Client: Here is my target, a DUF5615 domain-containing protein from unclassified Chloroflexota: MRLLVDEALASDELMARLRTAGHHVETTEKGVLDAAVWRYAQETELTVLTGNAGDFMAEAQRTPDHHGLLVVYGERDPVKRMRAADIAGAVEHVREVCGEVLRGARLALNEWRHPPDA

My starting antibody Fv, numbered sequentially along each chain, is: VH: QVQLVQSGAEVKKPGASVKVSCKASGYTIEEYFLSWVRQAPGQGIEWMGWILDKYGGINYAQKVQGRVTMTTDRSTSTAYMDLRSLRSDDTAVYYCARGDNDEDHPDSLEIGMAVWGQGTTVTVSS VL: DVVMTQSPLSLPVTLGQPASISCRSSQSLLRSNGNIYLNWFQQRPGQSPRRLIYKVSNRDSGVPDRFSGSGSGTDFTLKISRVEAEDVGFYYCMQDYGMRATFGGGTKVEIK

A model of the two together, with the target as the first chain:
């Protein structure tokens, strides 16, 4: 997939896992406004991956056919919290089920964890 | 035996809201794309959006973005489409339609619209 | 969004004769998995739409073999080899590439 990872979520481990899985992965510098991040993503056909849905919700509503918004929500239950490995696995699960082109879709990555080991 | 059975016809005034239901049987409603489409009198088919409930997925068409909410109730196997701020040009037959999976890759889901409800007529008049 | 253009708008046909309906997309509908995401629907008078064909050329279960689909890239065709009275109604192409769906404007098939 072609991903723009929000700088707040872009840990070294997450970026490395996504790149090793074969995704094209970008991030932005600290302090860049969310509107500018969103606009860049649409111009370059990147799916935004963020830990803060509120940052991009209004932008997504204004661009109904955007290039995709993948959200990692915070979890009270520590067992449900998404670590870098969980996020990368969820992204791969989205790719497997929905493909690489996510026009207009908002997806909660917390729900995209791979099924428990069978 | 997959079936989608929709709620009955509605007559509304401009500015009101309508909530159309779609009861699913023969499958697990949250596991497939469920699309809503509409057809104005004498017009073609217009896609309104889909919900993919198991995975928290939503996608709305540009014309209805901001006025529509699509939800499911897993306990009753029922999907809902709530359209607000109705206008006379929202007069249409509304359909729900279930997607399918790829025969060669069953974990891959498609909008597809393989199974359709019977339709719900919504009339918006002054 | 992907624009789907159908022609003709109206197609009067003689019973037992072939019919052909054209659909064009504003972009390629081919995904990297090798599949082309173009579908055909029939709507008989007073009925819900029914899918006839998915992924260009695959007939759904129960669809008569007089219906066939073909095409590639951006140009697609639905053919009815011998039109029957029950084939009267509207036909729509639909793309479901890229997680959004759009329909063609429809083609009305009538018996002369």
């Amino acid at each position: 997939m072609r991903l723009l990872v929000d700088e707040a979520l872009a840990s070294d481990e997450l970026m490395a896992r996504l790149r090793t899985a074969g995704h094209h992965v970008e991030t932005t510098e600290k302090g860049v406004l969310d509107a500018a991040v969103w606009r860049y993503a649409q111009e370059t056909e990147l799916t935004v991956l963020t830990g803060n849905a509120g940052d991009f919700m209004a932008e997504a509503q204004r661009t109904p056919d955007h290039h995709g918004l993948l959200v990692v929500y915070g979890e009270r239950d520590p067992v449900k919290r998404m670590r870098a490995a969980d996020i990368a696995g969820a992204v791969e699960h989205v790719r497997e089920v929905c493909g690489e082109v996510l026009r207009g879709a908002r997806l909660a990555l917390n729900e995209w964890r791979h099924p428990p080991d069978a | 035996q997959v079936q989608l059975v929709q709620s009955g016809a509605e007559v509304k005034k401009p500015g009101a809201s309508v909530k159309v239901s779609c009861k699913a049987s023969g499958y697990t409603i949250e596991e497939y794309f469920l699309s809503w489409v509409r057809q104005a009198p004498g017009q073609g088919i217009e896609w309104m959006g889909w919900i993919l409930d198991k995975y928290g997925g939503i996608n709305y068409a540009q014309k209805v973005q901001g006025r529509v909410t699509m939800t499911t109730d897993r306990s009753t196997s029922t999907a809902y489409m709530d359209l607000r701020s109705l206008r006379s040009d929202d007069t249409a037959v509304y359909y729900c339609a279930r997607g399918d999976n790829d025969e060669d890759h069953p974990d891959s889901l498609e909008i597809g619209m393989a199974v359709w409800g019977q339709g719900t007529t919504v009339t918006v008049s002054s | 969004d992907v624009v789907m253009t159908q022609s003709p708008l109206s197609l009067p046909v003689t019973l037992g004769q072939p019919a052909s309906i054209s659909c064009r997309s504003s972009q390629s509908l081919l995904r990297s998995n090798g599949n082309i995401y173009l579908n055909w629907f029939q709507q008989r008078p007073g009925q819900s739409p029914r899918r006839l064909i998915y992924k260009v050329s695959n007939r759904d279960s129960g669809v008569p073999d007089r219906f066939s689909g073909s095409g590639s890239g951006t140009d697609f065709t639905l053919k009815i080899s011998r039109v029957e009275a029950e084939d009267v109604g509207f036909y729509y192409c639909m793309q479901d590439y890229g997680m959004r769906a759009t329909f063609g404007g429809g083609t009305k098939v009538e018996i002369k």

How does it sit?

Consultant: Every structure and binding effect I describe is computed, not measured. CDR-H2 lies along the target's Ala105–Ala108 strand and reaches Trp112. CDR-L3 covers the loop around target Arg103, CDR-H3 meets target Val97, and framework residues approach target Pro64. Each variant is compared with the template, the best design so far.

Client: What does VH Gly56Val do? That CDR-H2 glycine grazes target Arg106 through Ala108, and Glu111.

Consultant: Predicted binding is essentially unchanged. Valine rests against target Ala108 and Glu111, so there seems to be room, but little reward for filling it.

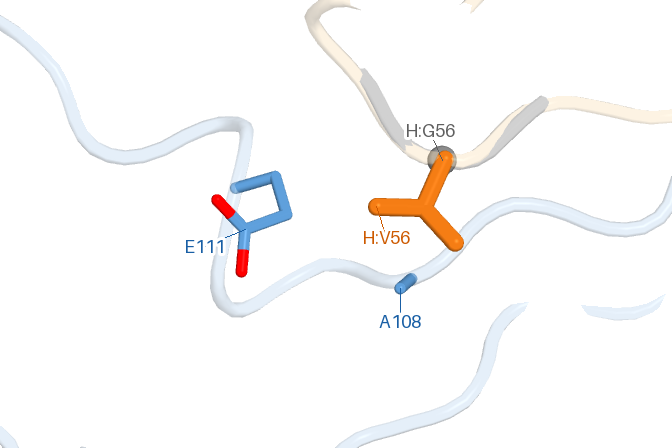
VH Gly56Val near target Ala108 and Glu111, with the old side chain gray, the new one orange and target residues blue. These views use one predicted model apiece and draw its polar contacts as dashes; only those that persist from model to model count as bonds in the text.

Client: And VL Arg31Asp, in CDR-L1, where arginine brushes target Cys98?

Consultant: It comes out level in the prediction. Aspartate makes no lasting contact, and arginine apparently contributes little in this pose.

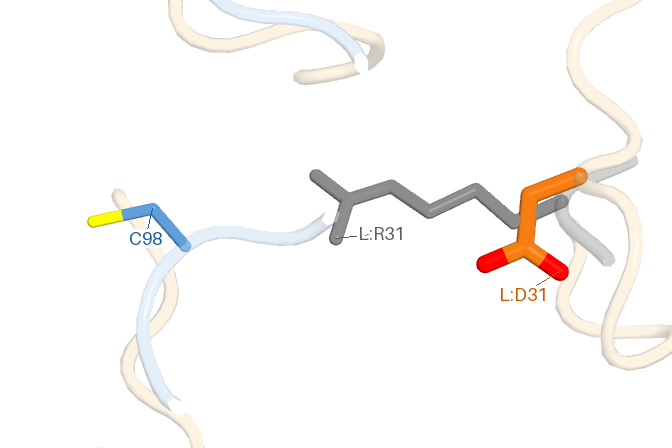
VL Arg31Asp beside target Cys98.

Client: VH Ser108 in CDR-H3 lightly touches target Glu96 and Val97. What about Ser108Asn?

Consultant: That swap is predicted to weaken binding. No reliable pose emerges, leaving the cause unclear.

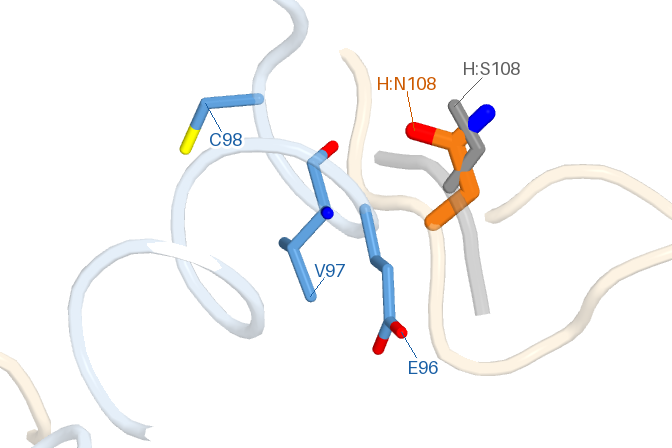
VH Ser108Asn near target Glu96, Val97 and Cys98.

Client: How about VH Gly57Glu, where glycine skims target Arg106 and Leu107?

Consultant: Predicted binding is much weaker, and the complex is uncertain. A long, charged side chain may not fit so close to the strand.

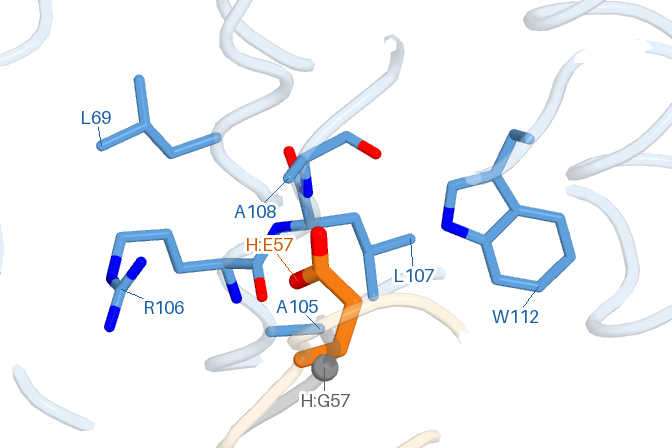
VH Gly57Glu laid onto the template's pose, near target Arg106, Leu107 and Trp112.

Client: VL Arg100 in CDR-L3 hydrogen-bonds to target Pro64's backbone and leans on Asp65 and Arg103. And Arg100Trp?

Consultant: It underperforms badly in silico, with no dependable placement. A rigid indole probably cannot copy arginine's reach to that backbone or its charge beside Asp65.

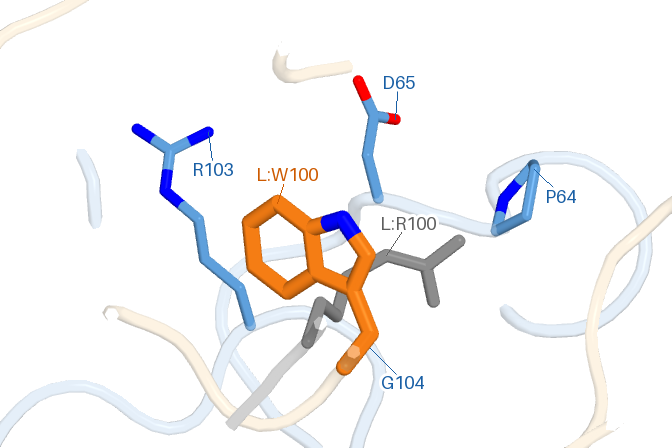
VL Arg100Trp among target Pro64, Asp65 and Arg103.

Client: VH Asn59 hydrogen-bonds to target Arg103's backbone and nestles against Gly104 and Ala105. What happens with Asn59Gln?

Consultant: The variant comes out far behind in the prediction and has no trustworthy pose. The amide remains, but an extra methylene may push it out of position.

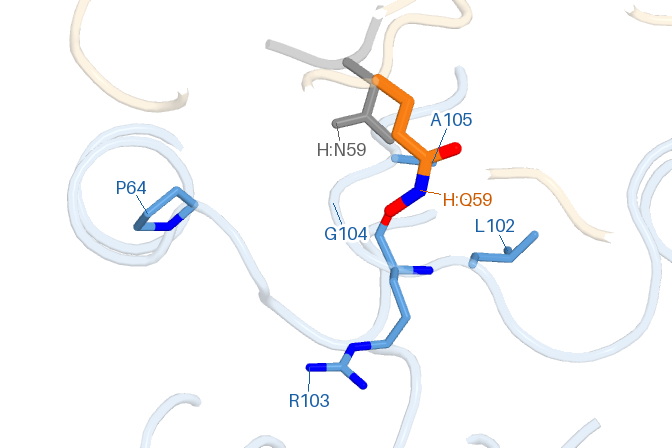
VH Asn59Gln by target Arg103, Gly104 and Ala105.

Client: And VH Asn59Leu, at that same loop contact?

Consultant: It is computed to be strongly unfavorable, again without a settled pose. Leucine is close in size, but its side chain cannot hydrogen-bond. Together, these swaps suggest that both length and polarity matter.

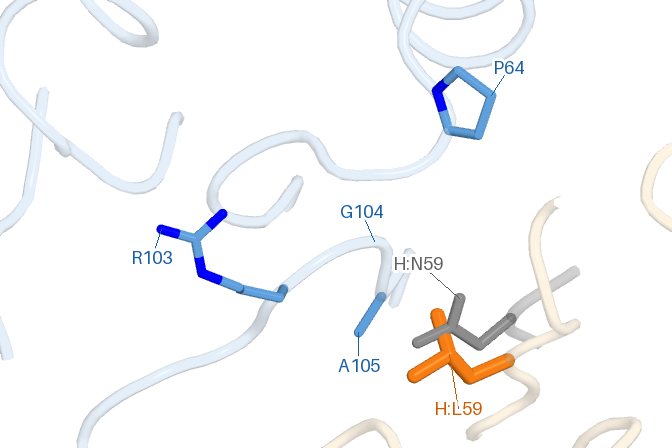
VH Asn59Leu by target Arg103, Gly104 and Ala105.

Client: VH Tyr55 lies against target His93 and Trp112, with a backbone hydrogen bond to Trp112. What does Tyr55Lys do?

Consultant: Predicted binding is stronger, and this becomes the template. Lysine pairs backbone to backbone with target Ala108, hydrogen-bonds to Glu111's backbone and lies along Glu111 and Trp112. A flexible, positive side chain plausibly suits that acidic spot.

Contacts shift elsewhere too. VL Arg31 gains target Val97's backbone and Gly99, and VL Met99 reaches target Ala105. VH Leu109 releases target Val97, and VH Gln65 leaves target Gln61.

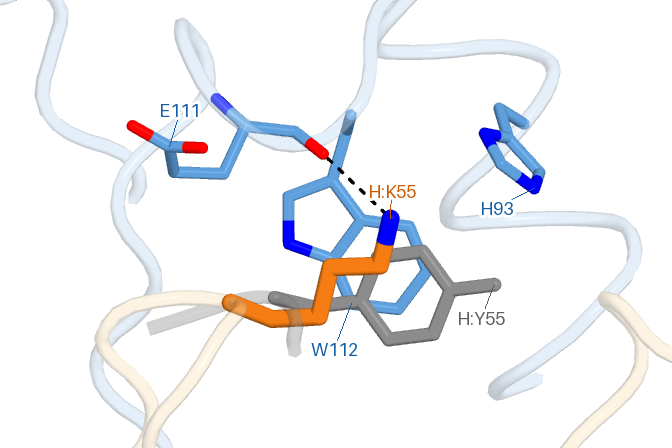
VH Tyr55Lys with target His93, Glu111 and Trp112.

Client: Nearby, VH Leu52 touches target Trp112. What about Leu52Phe?

Consultant: It underperforms in silico. Phenylalanine holds no stable contact, and VH Gln62 loses target Pro64, though VH Gln65 gains a bond to target Arg62's backbone. The larger ring may nudge the antibody out of place.

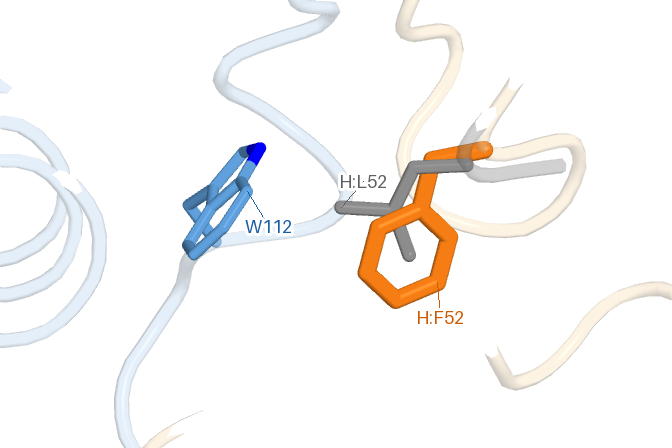
VH Leu52Phe near target Trp112.

Client: VL Asn33 in CDR-L1 has no persistent target contact. How does Asn33Tyr fare?

Consultant: It is predicted to weaken binding sharply, and the pose is unresolved. The contacts don't explain this, though a bulky ring could disturb the CDR.

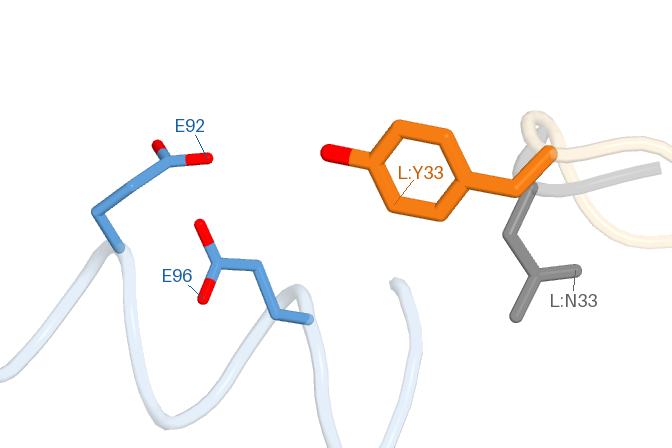
VL Asn33Tyr laid onto the template's pose, near target Glu92 and Glu96.

Client: What about VH Asn59Gln on this template, where asparagine still holds target Arg103 through Ala105?

Consultant: Predicted binding is again much weaker, with no credible pose. The apparent need for a short amide carries over.

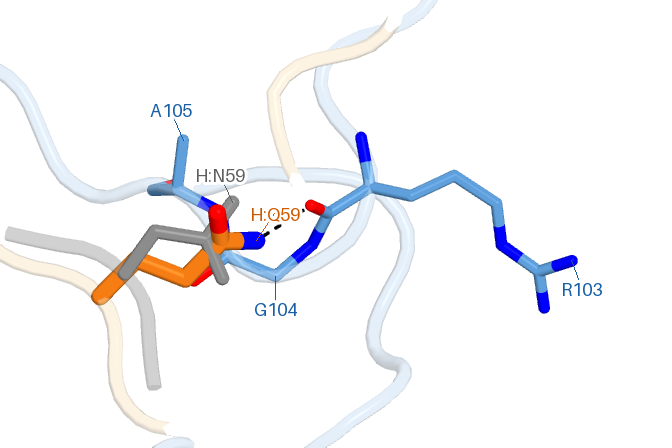
VH Asn59Gln beside target Arg103, Gly104 and Ala105.

Client: And VH Gly56Asp? Glycine now just brushes target Arg106 through Ala108.

Consultant: That comes out behind in the prediction. Aspartate forms a salt bridge and a backbone hydrogen bond with target Arg106 and bonds to target Tyr73, while VL Arg31 loses target Gly99. Since valine was tolerated earlier, the cost of stripping water from a charge may outweigh the new bonds.

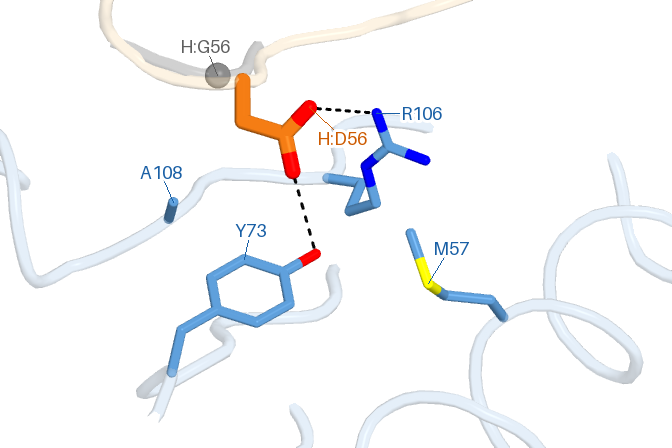
VH Gly56Asp among target Tyr73, Arg106 and Ala108.

Client: VL Gly98 in CDR-L3 has no regular contact in this template. What does Gly98Asp do?

Consultant: It is predicted to strengthen binding greatly and becomes the template. Aspartate sits against target Val101 and Arg103, restoring the starting design's backbone pairing with Arg103. VL Asp1 gains a salt bridge to Arg103 and VL Tyr97 regains target Val101, although VH Leu52 leaves target Trp112. Aspartate probably steadies the CDR while placing negative charge near the arginine.

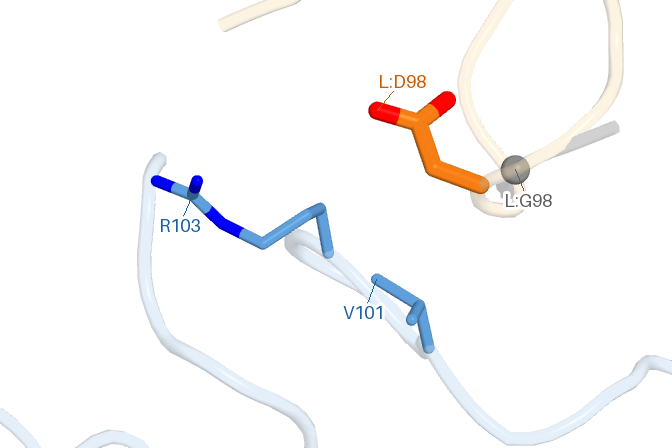
VL Gly98Asp against target Val101 and Arg103.

Client: VL Arg31 now hydrogen-bonds to the backbone of target Val97 and Cys98 and touches Gly99. What about Arg31Asn?

Consultant: The swap is computed to be highly unfavorable. Asparagine only grazes target Cys98 through Glu100, and VL Asp1 loses its salt bridge. It seems too short to reach the carbonyls at the helix end. Aspartate was probably tolerated earlier because arginine had not yet made those bonds.

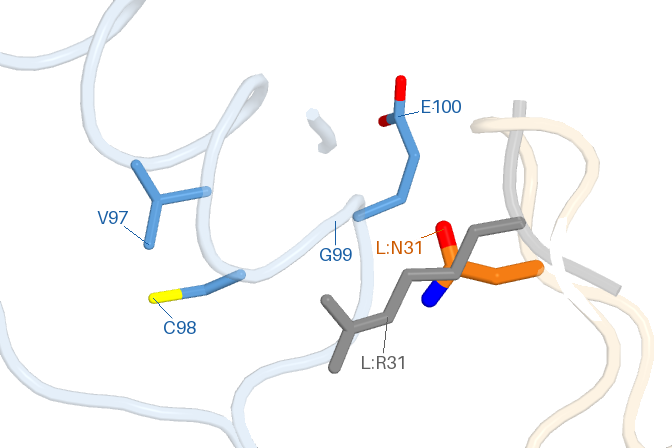
VL Arg31Asn by target Val97, Cys98, Gly99 and Glu100.

Client: How about VH Ser108Leu, with serine skimming target Val97?

Consultant: Predicted binding stays about the same. Leucine meets target Glu96 and Val97, and VH Leu52 regains target Trp112, but VL Met99 loses target Ala105. These changes may offset each other.

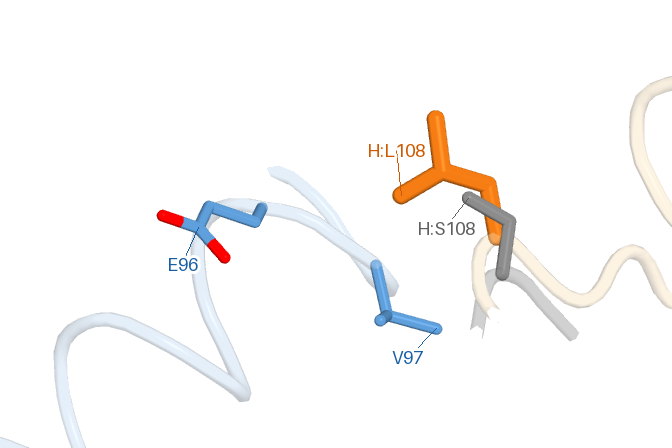
VH Ser108Leu beside target Glu96 and Val97.

Client: And VH Ser108Phe, from the same light contact?

Consultant: It is a tie in silico. The ring rests on target Val97, so this spot appears to accept hydrophobic bulk without rewarding it.

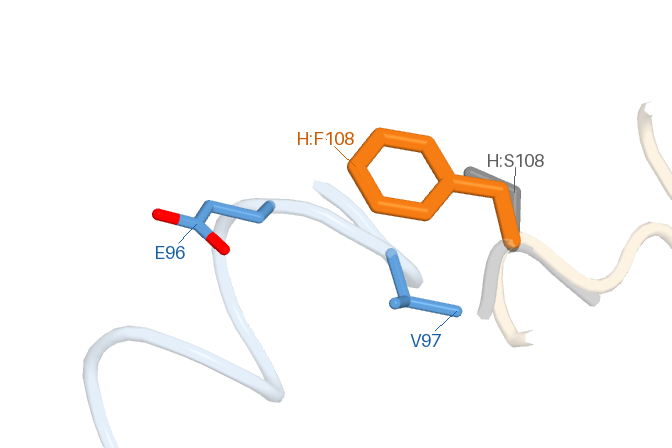
VH Ser108Phe beside target Glu96 and Val97.

Client: VH Lys55 bonds to the backbone of target Ala108 and Glu111 and touches Trp112. What does Lys55Tyr do here?

Consultant: Predicted binding is weaker. Tyrosine keeps the Ala108 pairing and contact with Glu111 and Trp112, but loses the bond to Glu111's backbone. That bond, or the positive charge, likely explains lysine's advantage.

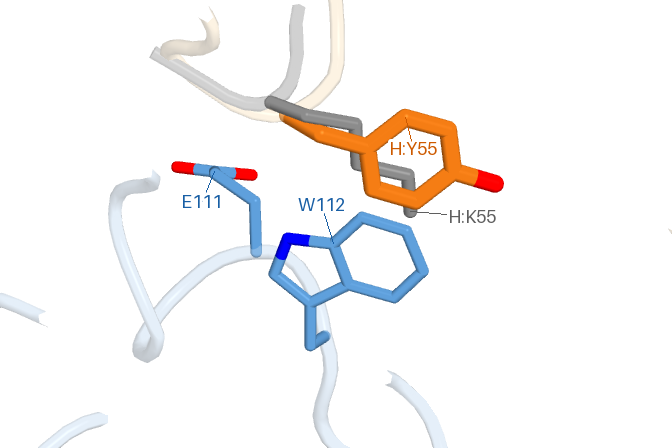
VH Lys55Tyr with target Glu111 and Trp112.

Client: Which design is best overall?

Consultant: The one carrying VH Tyr55Lys and VL Gly98Asp. Its predicted binding is much stronger than the starting design's, with a confidently modelled interface: VH: QVQLVQSGAEVKKPGASVKVSCKASGYTIEEYFLSWVRQAPGQGIEWMGWILDKKGGINYAQKVQGRVTMTTDRSTSTAYMDLRSLRSDDTAVYYCARGDNDEDHPDSLEIGMAVWGQGTTVTVSS VL: DVVMTQSPLSLPVTLGQPASISCRSSQSLLRSNGNIYLNWFQQRPGQSPRRLIYKVSNRDSGVPDRFSGSGSGTDFTLKISRVEAEDVGFYYCMQDYDMRATFGGGTKVEIK

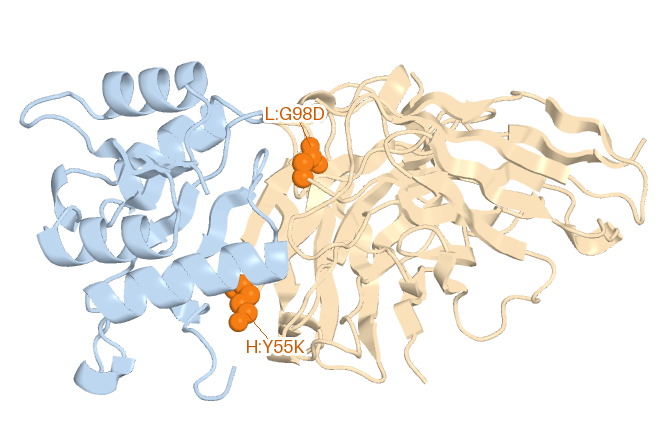
The final complex, with the target pale blue, the binder pale orange and side chains that differ from the start as orange spheres.

Client: So what does this target want from a binder?

Consultant: The predictions favor hydrogen bonds to its exposed backbone. That means a short amide at VH Asn59 for target Arg103, and long, positive side chains at VH Lys55 for target Glu111, VL Arg31 for target Val97 and Cys98, and VL Arg100 for target Pro64. They also favor acidic VL Asp98 beside target Arg103, which VL Asp1 salt-bridges.

VH Ile58 pairs with the target's strand, while VH Trp50, VL Tyr97 and VL Met99 supply hydrophobic contact, though no variant probes these.

The predictions argue against acids at VH Gly56 and Gly57, asparagine at VH Ser108, shortening VL Arg31 once it is engaged, and replacing VH Asn59. They also disfavor aromatic rings at VH Leu52, VH Lys55, VL Asn33 and VL Arg100. Extra hydrophobic contact at VH Gly56 or Ser108 brings no clear predicted gain.